The target is a rubrerythrin diiron-binding domain-containing protein from Thomasclavelia.

Target sequence: MEEYGLMILDNVGGMDSKVSTISQYMYNYIIIDDSFRELKTLFLDMAKDEMKHLNILMTLALTLNMNPRWWTCLNDQCCYWSPSYLNYSRQITNIIINALEMEYKMINKLLYQVNIIDDPKIISILNQIIYDNKKHITLLKKWETKLVR

Starting minibinder sequence: GKMTLKEIIKELKKAKKKIENEWLQFFIELLIAAAEDADDDDDDDDDDDDELEAIKFAIKFFKKMFKYSDDSNDKDYKLFDKALDLIEEALDS

Predicted complex (target, then binder):
């Protein structure tokens, strides 16, 4: 269904998307000081998880007859993904808070999609991604408690 | 032969100067930053594999961008993809 394909494409390359989280988490990995090695490694590991999700979503977009380029067309407005979607703060507190916000926004969008999509295979894929993103939130909240007093 | 991180950084900076595409400039800057971080932590043992792994991951991520890009035959994209190939080959030892 074309409607489902557009939703999946938005998860690939929209503002709240896997391209955004991968890019953001790689940026965070690079700019976090080595004295916080465990936090740096967490962002690299989360980026790897997000890449697995991106691969699945791009493949799904293909099966839904969409070109899985980093592009979204919702509400008759189309745009390419942009690096301006990212938060370039280098403050550790802001890095953690922004990552949590990105994970929550993605989960909320995916939950909405699960609620309206009538295809068990797509629902199963989206639910697995939600499950993985909840794990990210658990890990990020441990760091939030530790560093954000 | 196998390129050092300093040689990789030099090639990325050369590619960046030739590329006008905003997306490719962002991704090249990300790669340069990752390679410079790995070079600054240079103790040359396996404990620094996270930095090399991050560069390899970034290369895989960027190559996925090109596979389905409308501009995959563009000169800027070809220059960037060639630079990624050289870096990837140098890291696979």
């Amino acid at each position: 269904m074309e409607e489902y394909g557009l939703m999946i494409l938005d998860n690939v390359g929209g503002m709240d998307s896997k391209v955004s989280t991968i890019s953001q988490y790689m940026y965070n990995y690079i700019i976090i000081d080595d004295s916080f090695r465990e936090l740096k490694t967490l962002f690299l590991d989360m980026a790897k998880d997000e890449m697995k999700h991106l691969n699945i979503l791009m493949t799904l977009a293909l099966t839904l007859n969409m070109n899985p380029r980093w592009w979204t067309c919702l509400n008759d407005q189309c745009c390419y993904w942009s690096p301006s979607y990212l938060n370039y703060s280098r403050q550790i507190t802001n890095i953690i808070i922004n990552a949590l916000e990105m994970e929550y926004k993605m989960i909320n969008k995916l939950l909405y999609q699960v609620n309206i999509i009538d295809d068990p295979k797509i629902i199963s894929i989206l639910n697995q991604i939600i499950y993985d993103n909840k794990k990210h939130i658990t890990l990020l909240k441990k760091w939030e408690t530790k560093l954000v007093r | 032969g196998k390129m050092t991180l300093k040689e990789i950084i030099k090639e990325l900076k050369k590619a960046k100067k030739k590329i006008e595409n905003e997306w490719l400039q962002f991704f090249i800057e990300l790669l340069i930053a990752a390679a410079e971080d790995a070079d600054d932590d240079d103790d040359d043992d396996d404990d620094d594999d996270d930095e090399l792994e991050a560069i390899k991951f970034a290369i895989k991520f960027f190559k996925k961008m090109f596979k389905y890009s409308d501009d995959s035959n563009d000169k800027d994209y070809k220059l960037f993809d060639k630079a990624l190939d050289l870096i990837e080959e140098a890291l696979d030892s």

Every structure and outcome described here was predicted by computer, and none was measured in a laboratory.

The first trial made the swap D70W in a loop of the binder, and computed binding went down. The aspartate had lain against the target's R69, forming a salt bridge with it, and had hydrogen-bonded to the target's Y80. Tryptophan is much bulkier and carries no charge to pair with an arginine. The variant could not be placed reliably on the target, so its contacts were unknown, but losing those polar links was a plausible cause. The starting design remained the baseline.

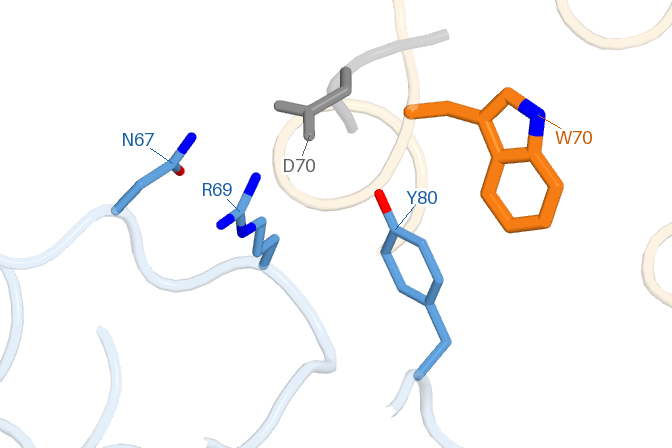
Close-up of D70W laid onto the earlier design's pose, with the old side chain in gray, the new one in orange, and target residues N67, R69 and Y80 in blue. Each close-up shows one of several predicted models, with close polar atoms joined by dashes; the text follows the consensus of the predictions, so the two can differ.

The second trial, D50E in the binder's third helix, raised computed binding. The aspartate had made a backbone hydrogen bond with the target's Y29 and another hydrogen bond with T41. Glutamate bonded to both of these residues as well, but it also rested against Y29, T41 and L44 and formed a salt bridge with the target's R37. Since the two side chains have the same charge and differ by a single methylene group, the gain probably came from reach. D50E was carried forward into the new baseline.

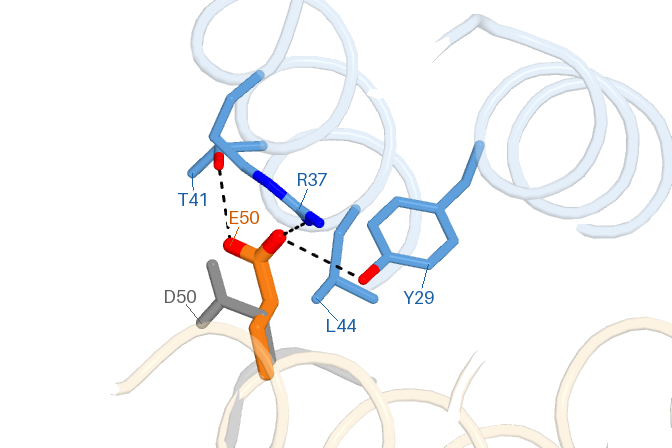
Close-up of D50E with target residues Y29, R37, T41 and L44.

With F57L, also in the third helix, computed binding fell sharply. The phenylalanine had nestled among the target's I22, M26, A47, K48 and M51, a largely nonpolar patch to which even the lysine could contribute through its hydrocarbon stem. The leucine variant gave no dependable model of the complex. Leucine is hydrophobic too, but smaller and branched, so it may have been unable to cover the surface that the flat ring spanned. The baseline kept F57.

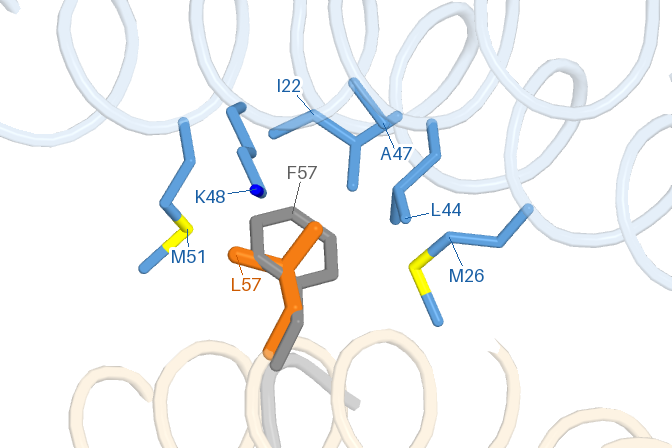
Close-up of F57L with target residues I22, M26, L44, A47, K48 and M51.

The next trial tested E53L, and computed binding dropped steeply. One helical turn from F57, the binder's glutamate had lain along the target's K48 and paired with its positive charge. Leucine could in principle touch the lysine's stem, but it could not replace the salt bridge. The variant's position on the target was uncertain, so the importance of that charge pair was an inference. The swap was discarded.

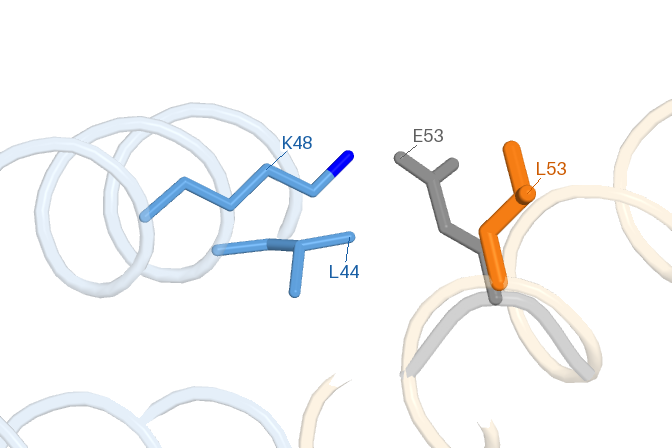
Close-up of E53L with target residues L44 and K48.

E50Q left computed binding about level with the baseline. Glutamine preserved the hydrogen bonds to the target's Y29 and T41 and still leaned on Y29 and L44, though it fitted less closely against T41. The salt bridge with the target's R37 gave way to a hydrogen bond and close contact with the same arginine. Elsewhere, the binder's A34 lost touch with the target's I30.

This comparison helped to interpret D50E. Glutamine has the length of glutamate without the charge, whereas aspartate has the charge without the length. Because the two longer residues fared alike, reach and hydrogen bonding appeared to matter more here than a negative charge. The baseline retained E50.

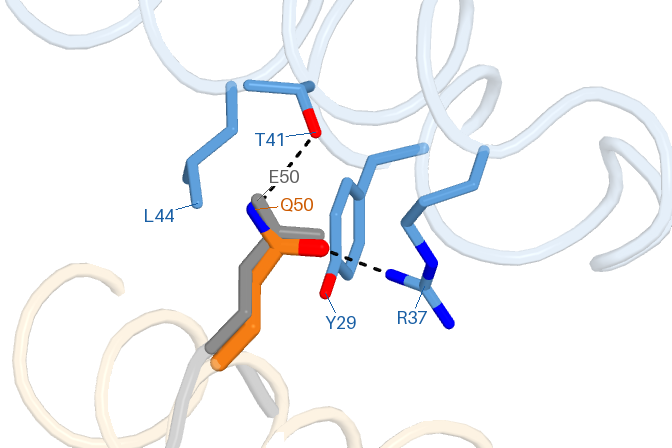
Close-up of E50Q with target residues Y29, R37, T41 and L44.

Computed binding declined with Y68V, in the loop after the binder's third helix. The tyrosine had spread across the target's M58, L62 and P68, whose nonpolar side chains suit the broad face of an aromatic ring. Valine lost that whole patch and touched the target's R69 instead. It was probably too short to stand in for the ring, and Y68 stayed.

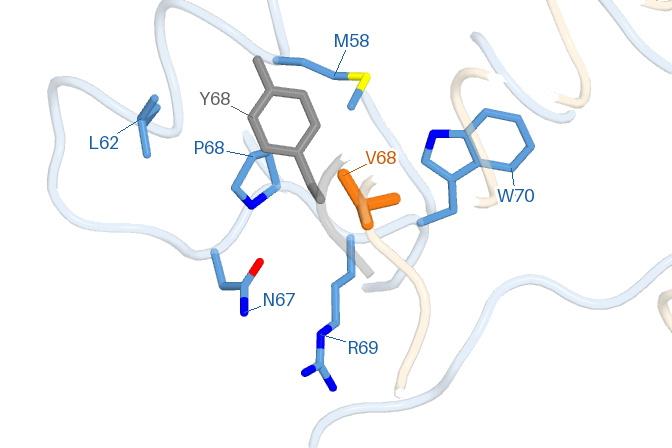
Close-up of Y68V with target residues M58, L62, N67, P68, R69 and W70.

The trial of F57W sent computed binding far below the baseline. Tryptophan offered an aromatic surface to the target's I22, M26, A47, K48 and M51, as phenylalanine had, yet no reliable binding arrangement emerged. Its fused rings may have been too large for the space. Together with the leucine result, this suggested that the site demanded a particular shape, and the swap was not kept.

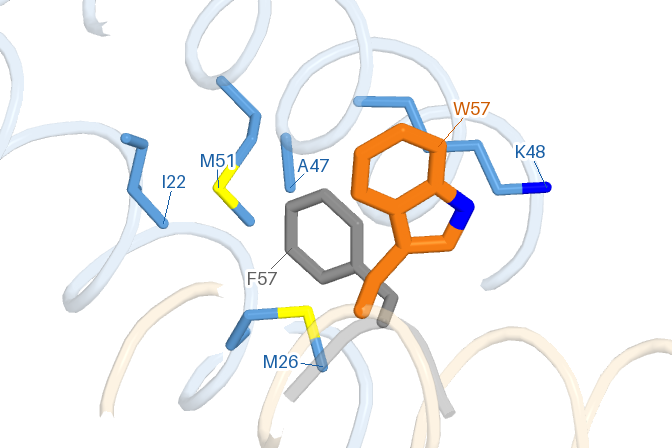
Close-up of F57W with target residues I22, M26, A47, K48 and M51.

F57Y brought a large decrease in computed binding. Tyrosine differs from phenylalanine only by a hydroxyl group at the tip of the ring, but even this left the modelled complex in doubt. Among the target's I22, M26 and M51, the hydroxyl might have clashed with a neighbor or been buried without a good hydrogen-bonding partner. Phenylalanine remained in the baseline.

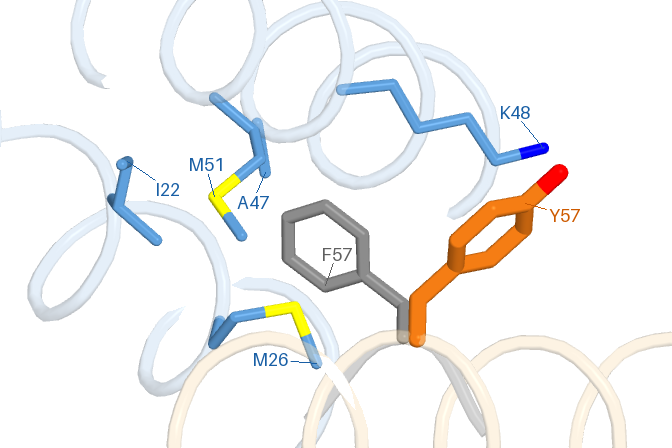
Close-up of F57Y laid onto the earlier design's pose, with target residues I22, M26, A47, K48 and M51.

After the swap A54G, computed binding went down heavily. The binder's alanine had set its methyl group against the target's Y29 and L44. Glycine removes that group and also tends to destabilize a helix, in this case the one carrying E50, E53 and F57. Either effect could have contributed, and without a trustworthy structure for the variant they could not be separated. A54 was retained.

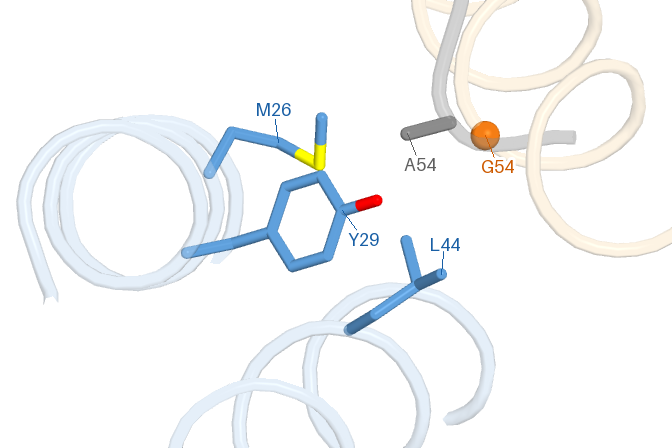
Close-up of A54G with target residues M26, Y29 and L44.

D37F, in the binder's second helix, lowered computed binding by a wide margin. In the baseline the aspartate only grazed the target's I30, although in the starting design it had formed a salt bridge with the target's K40 and sat near the like-charged D34. The phenylalanine variant had no well-defined placement, and the slight baseline contact did not explain so large a loss. A bulky nonpolar ring may simply have been ill suited to these charged surroundings. The baseline was unchanged.

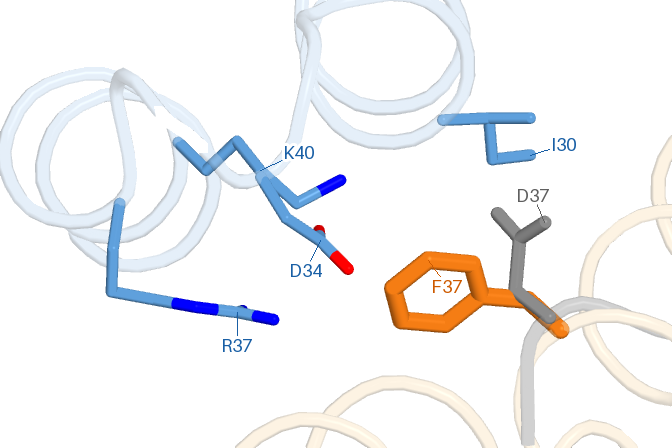
Close-up of D37F laid onto the earlier design's pose, with target residues I30, D34, R37 and K40.

W23M, earlier in the same helix, raised computed binding greatly. The tryptophan had rested on the target's W81 and P83, while methionine touched only W81. Other binder residues, however, gained contacts: E22 met the target's P83, F26 reached W81, and L30 reached M26. A slimmer, more flexible side chain may have let the helix settle more closely against the target. A residue could thus make fewer contacts itself while the design as a whole improved. W23M joined D50E in the baseline.

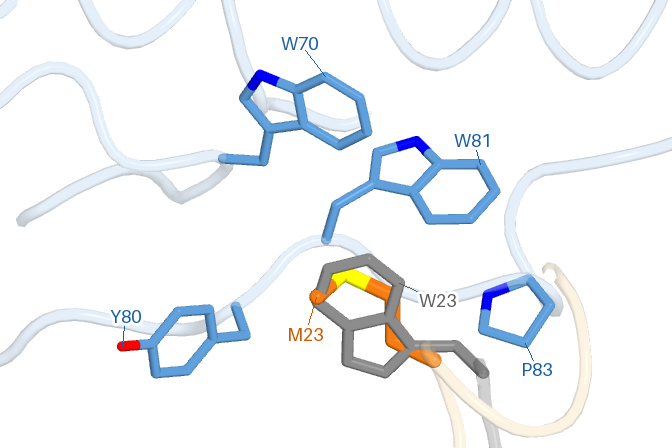
Close-up of W23M with target residues W70, Y80, W81 and P83.

Computed binding fell a long way with F61H. This phenylalanine, one turn beyond F57 in the third helix, had been surrounded by the target's V19, I22, M51, L54 and W70. Histidine keeps a flat ring, but a smaller and more polar one, whose nitrogens are costly to bury without hydrogen-bonding partners. That mismatch with a hydrophobic pocket could explain why the variant found no convincing fit. F61 stayed in place.

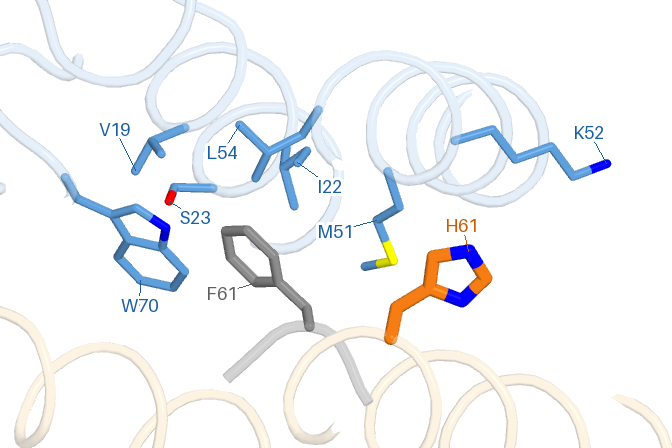
Close-up of F61H with target residues V19, I22, S23, M51, K52, L54 and W70.

The swap Y68T produced a steep fall in computed binding. Where tyrosine had covered the target's M58, L62 and P68, threonine merely brushed M58. Distant contacts shifted too: the binder's L30 lost the target's M26, and E50 lost its hydrogen bond to the target's Y29. The binder's F26 gained contact with the target's S23, and the binder's D37 moved away from the like-charged D34 of the target, but these changes evidently did not compensate. Threonine and valine are both short and branched, so their results pointed to a need for a large side chain here. The baseline kept its tyrosine.

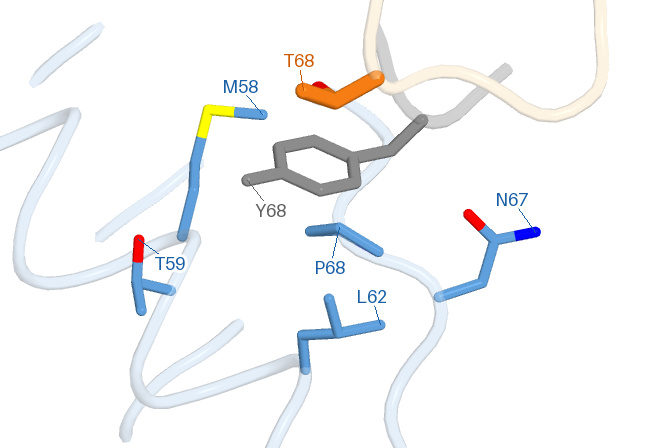
Close-up of Y68T with target residues M58, T59, L62, N67 and P68.

K2N made little difference to computed binding. Neither the lysine nor the asparagine, near the binder's amino terminus, made any lasting contact with the target. The result was consistent with a position outside the interface, and the swap was not adopted.

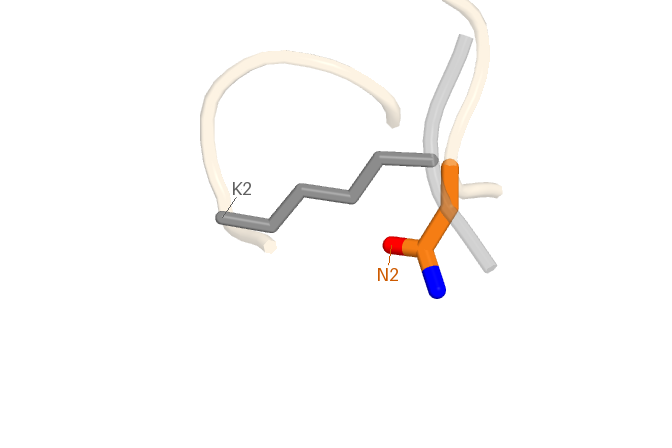
Close-up of K2N, with no target residue near enough to be drawn.

With F57Q, computed binding dropped far below the baseline. A flexible, polar amide replaced the ring that had lain among the target's I22, M26, A47, K48 and M51, and the variant could not be positioned with any certainty. Glutamine probably supplied neither the shape nor the nonpolar surface this site needed. As with leucine, tryptophan and tyrosine, the swap was set aside.

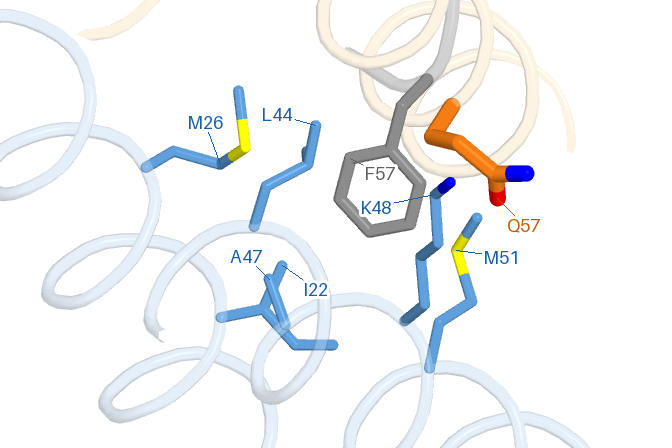
Close-up of F57Q laid onto the earlier design's pose, with target residues I22, M26, L44, A47, K48 and M51.

The best design overall was W23M + D50E. Its computed binding stood far above that of the starting design, and its interface was predicted with confidence.

Final sequence: GKMTLKEIIKELKKAKKKIENEMLQFFIELLIAAAEDADDDDDDDDDDDEELEAIKFAIKFFKKMFKYSDDSNDKDYKLFDKALDLIEEALDS

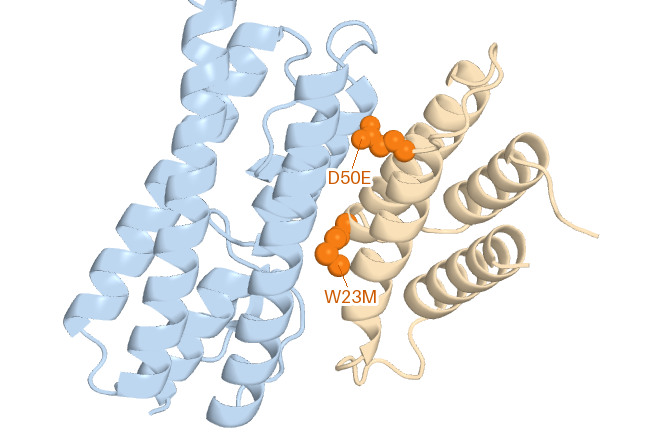
The whole final complex, with the target in pale blue, the binder in pale orange, and the side chains that differ from the start as orange spheres.

The predictions favored a binder with closely fitted aromatic side chains: F57 against the target's I22, M26 and M51, F61 in the neighboring hydrophobic pocket, and Y68 across the target's M58, L62 and P68. They also favored alanine over glycine at binder position 54, and flexible methionine over tryptophan at position 23, beside the target's W81. The binder's F26, F27 and L30 supplied further nonpolar contact, though they were never varied.

At the polar sites, the predictions favored glutamate or glutamine at binder position 50, long enough to engage the target's Y29, R37 and T41, along with the acidic E53 and D70 opposite the target's K48 and R69. They weighed against resizing or adding polarity to the ring at 57, putting histidine at 61, shortening the side chain at 68, and replacing the acids at 37, 53 or 70 with bulky hydrophobic residues.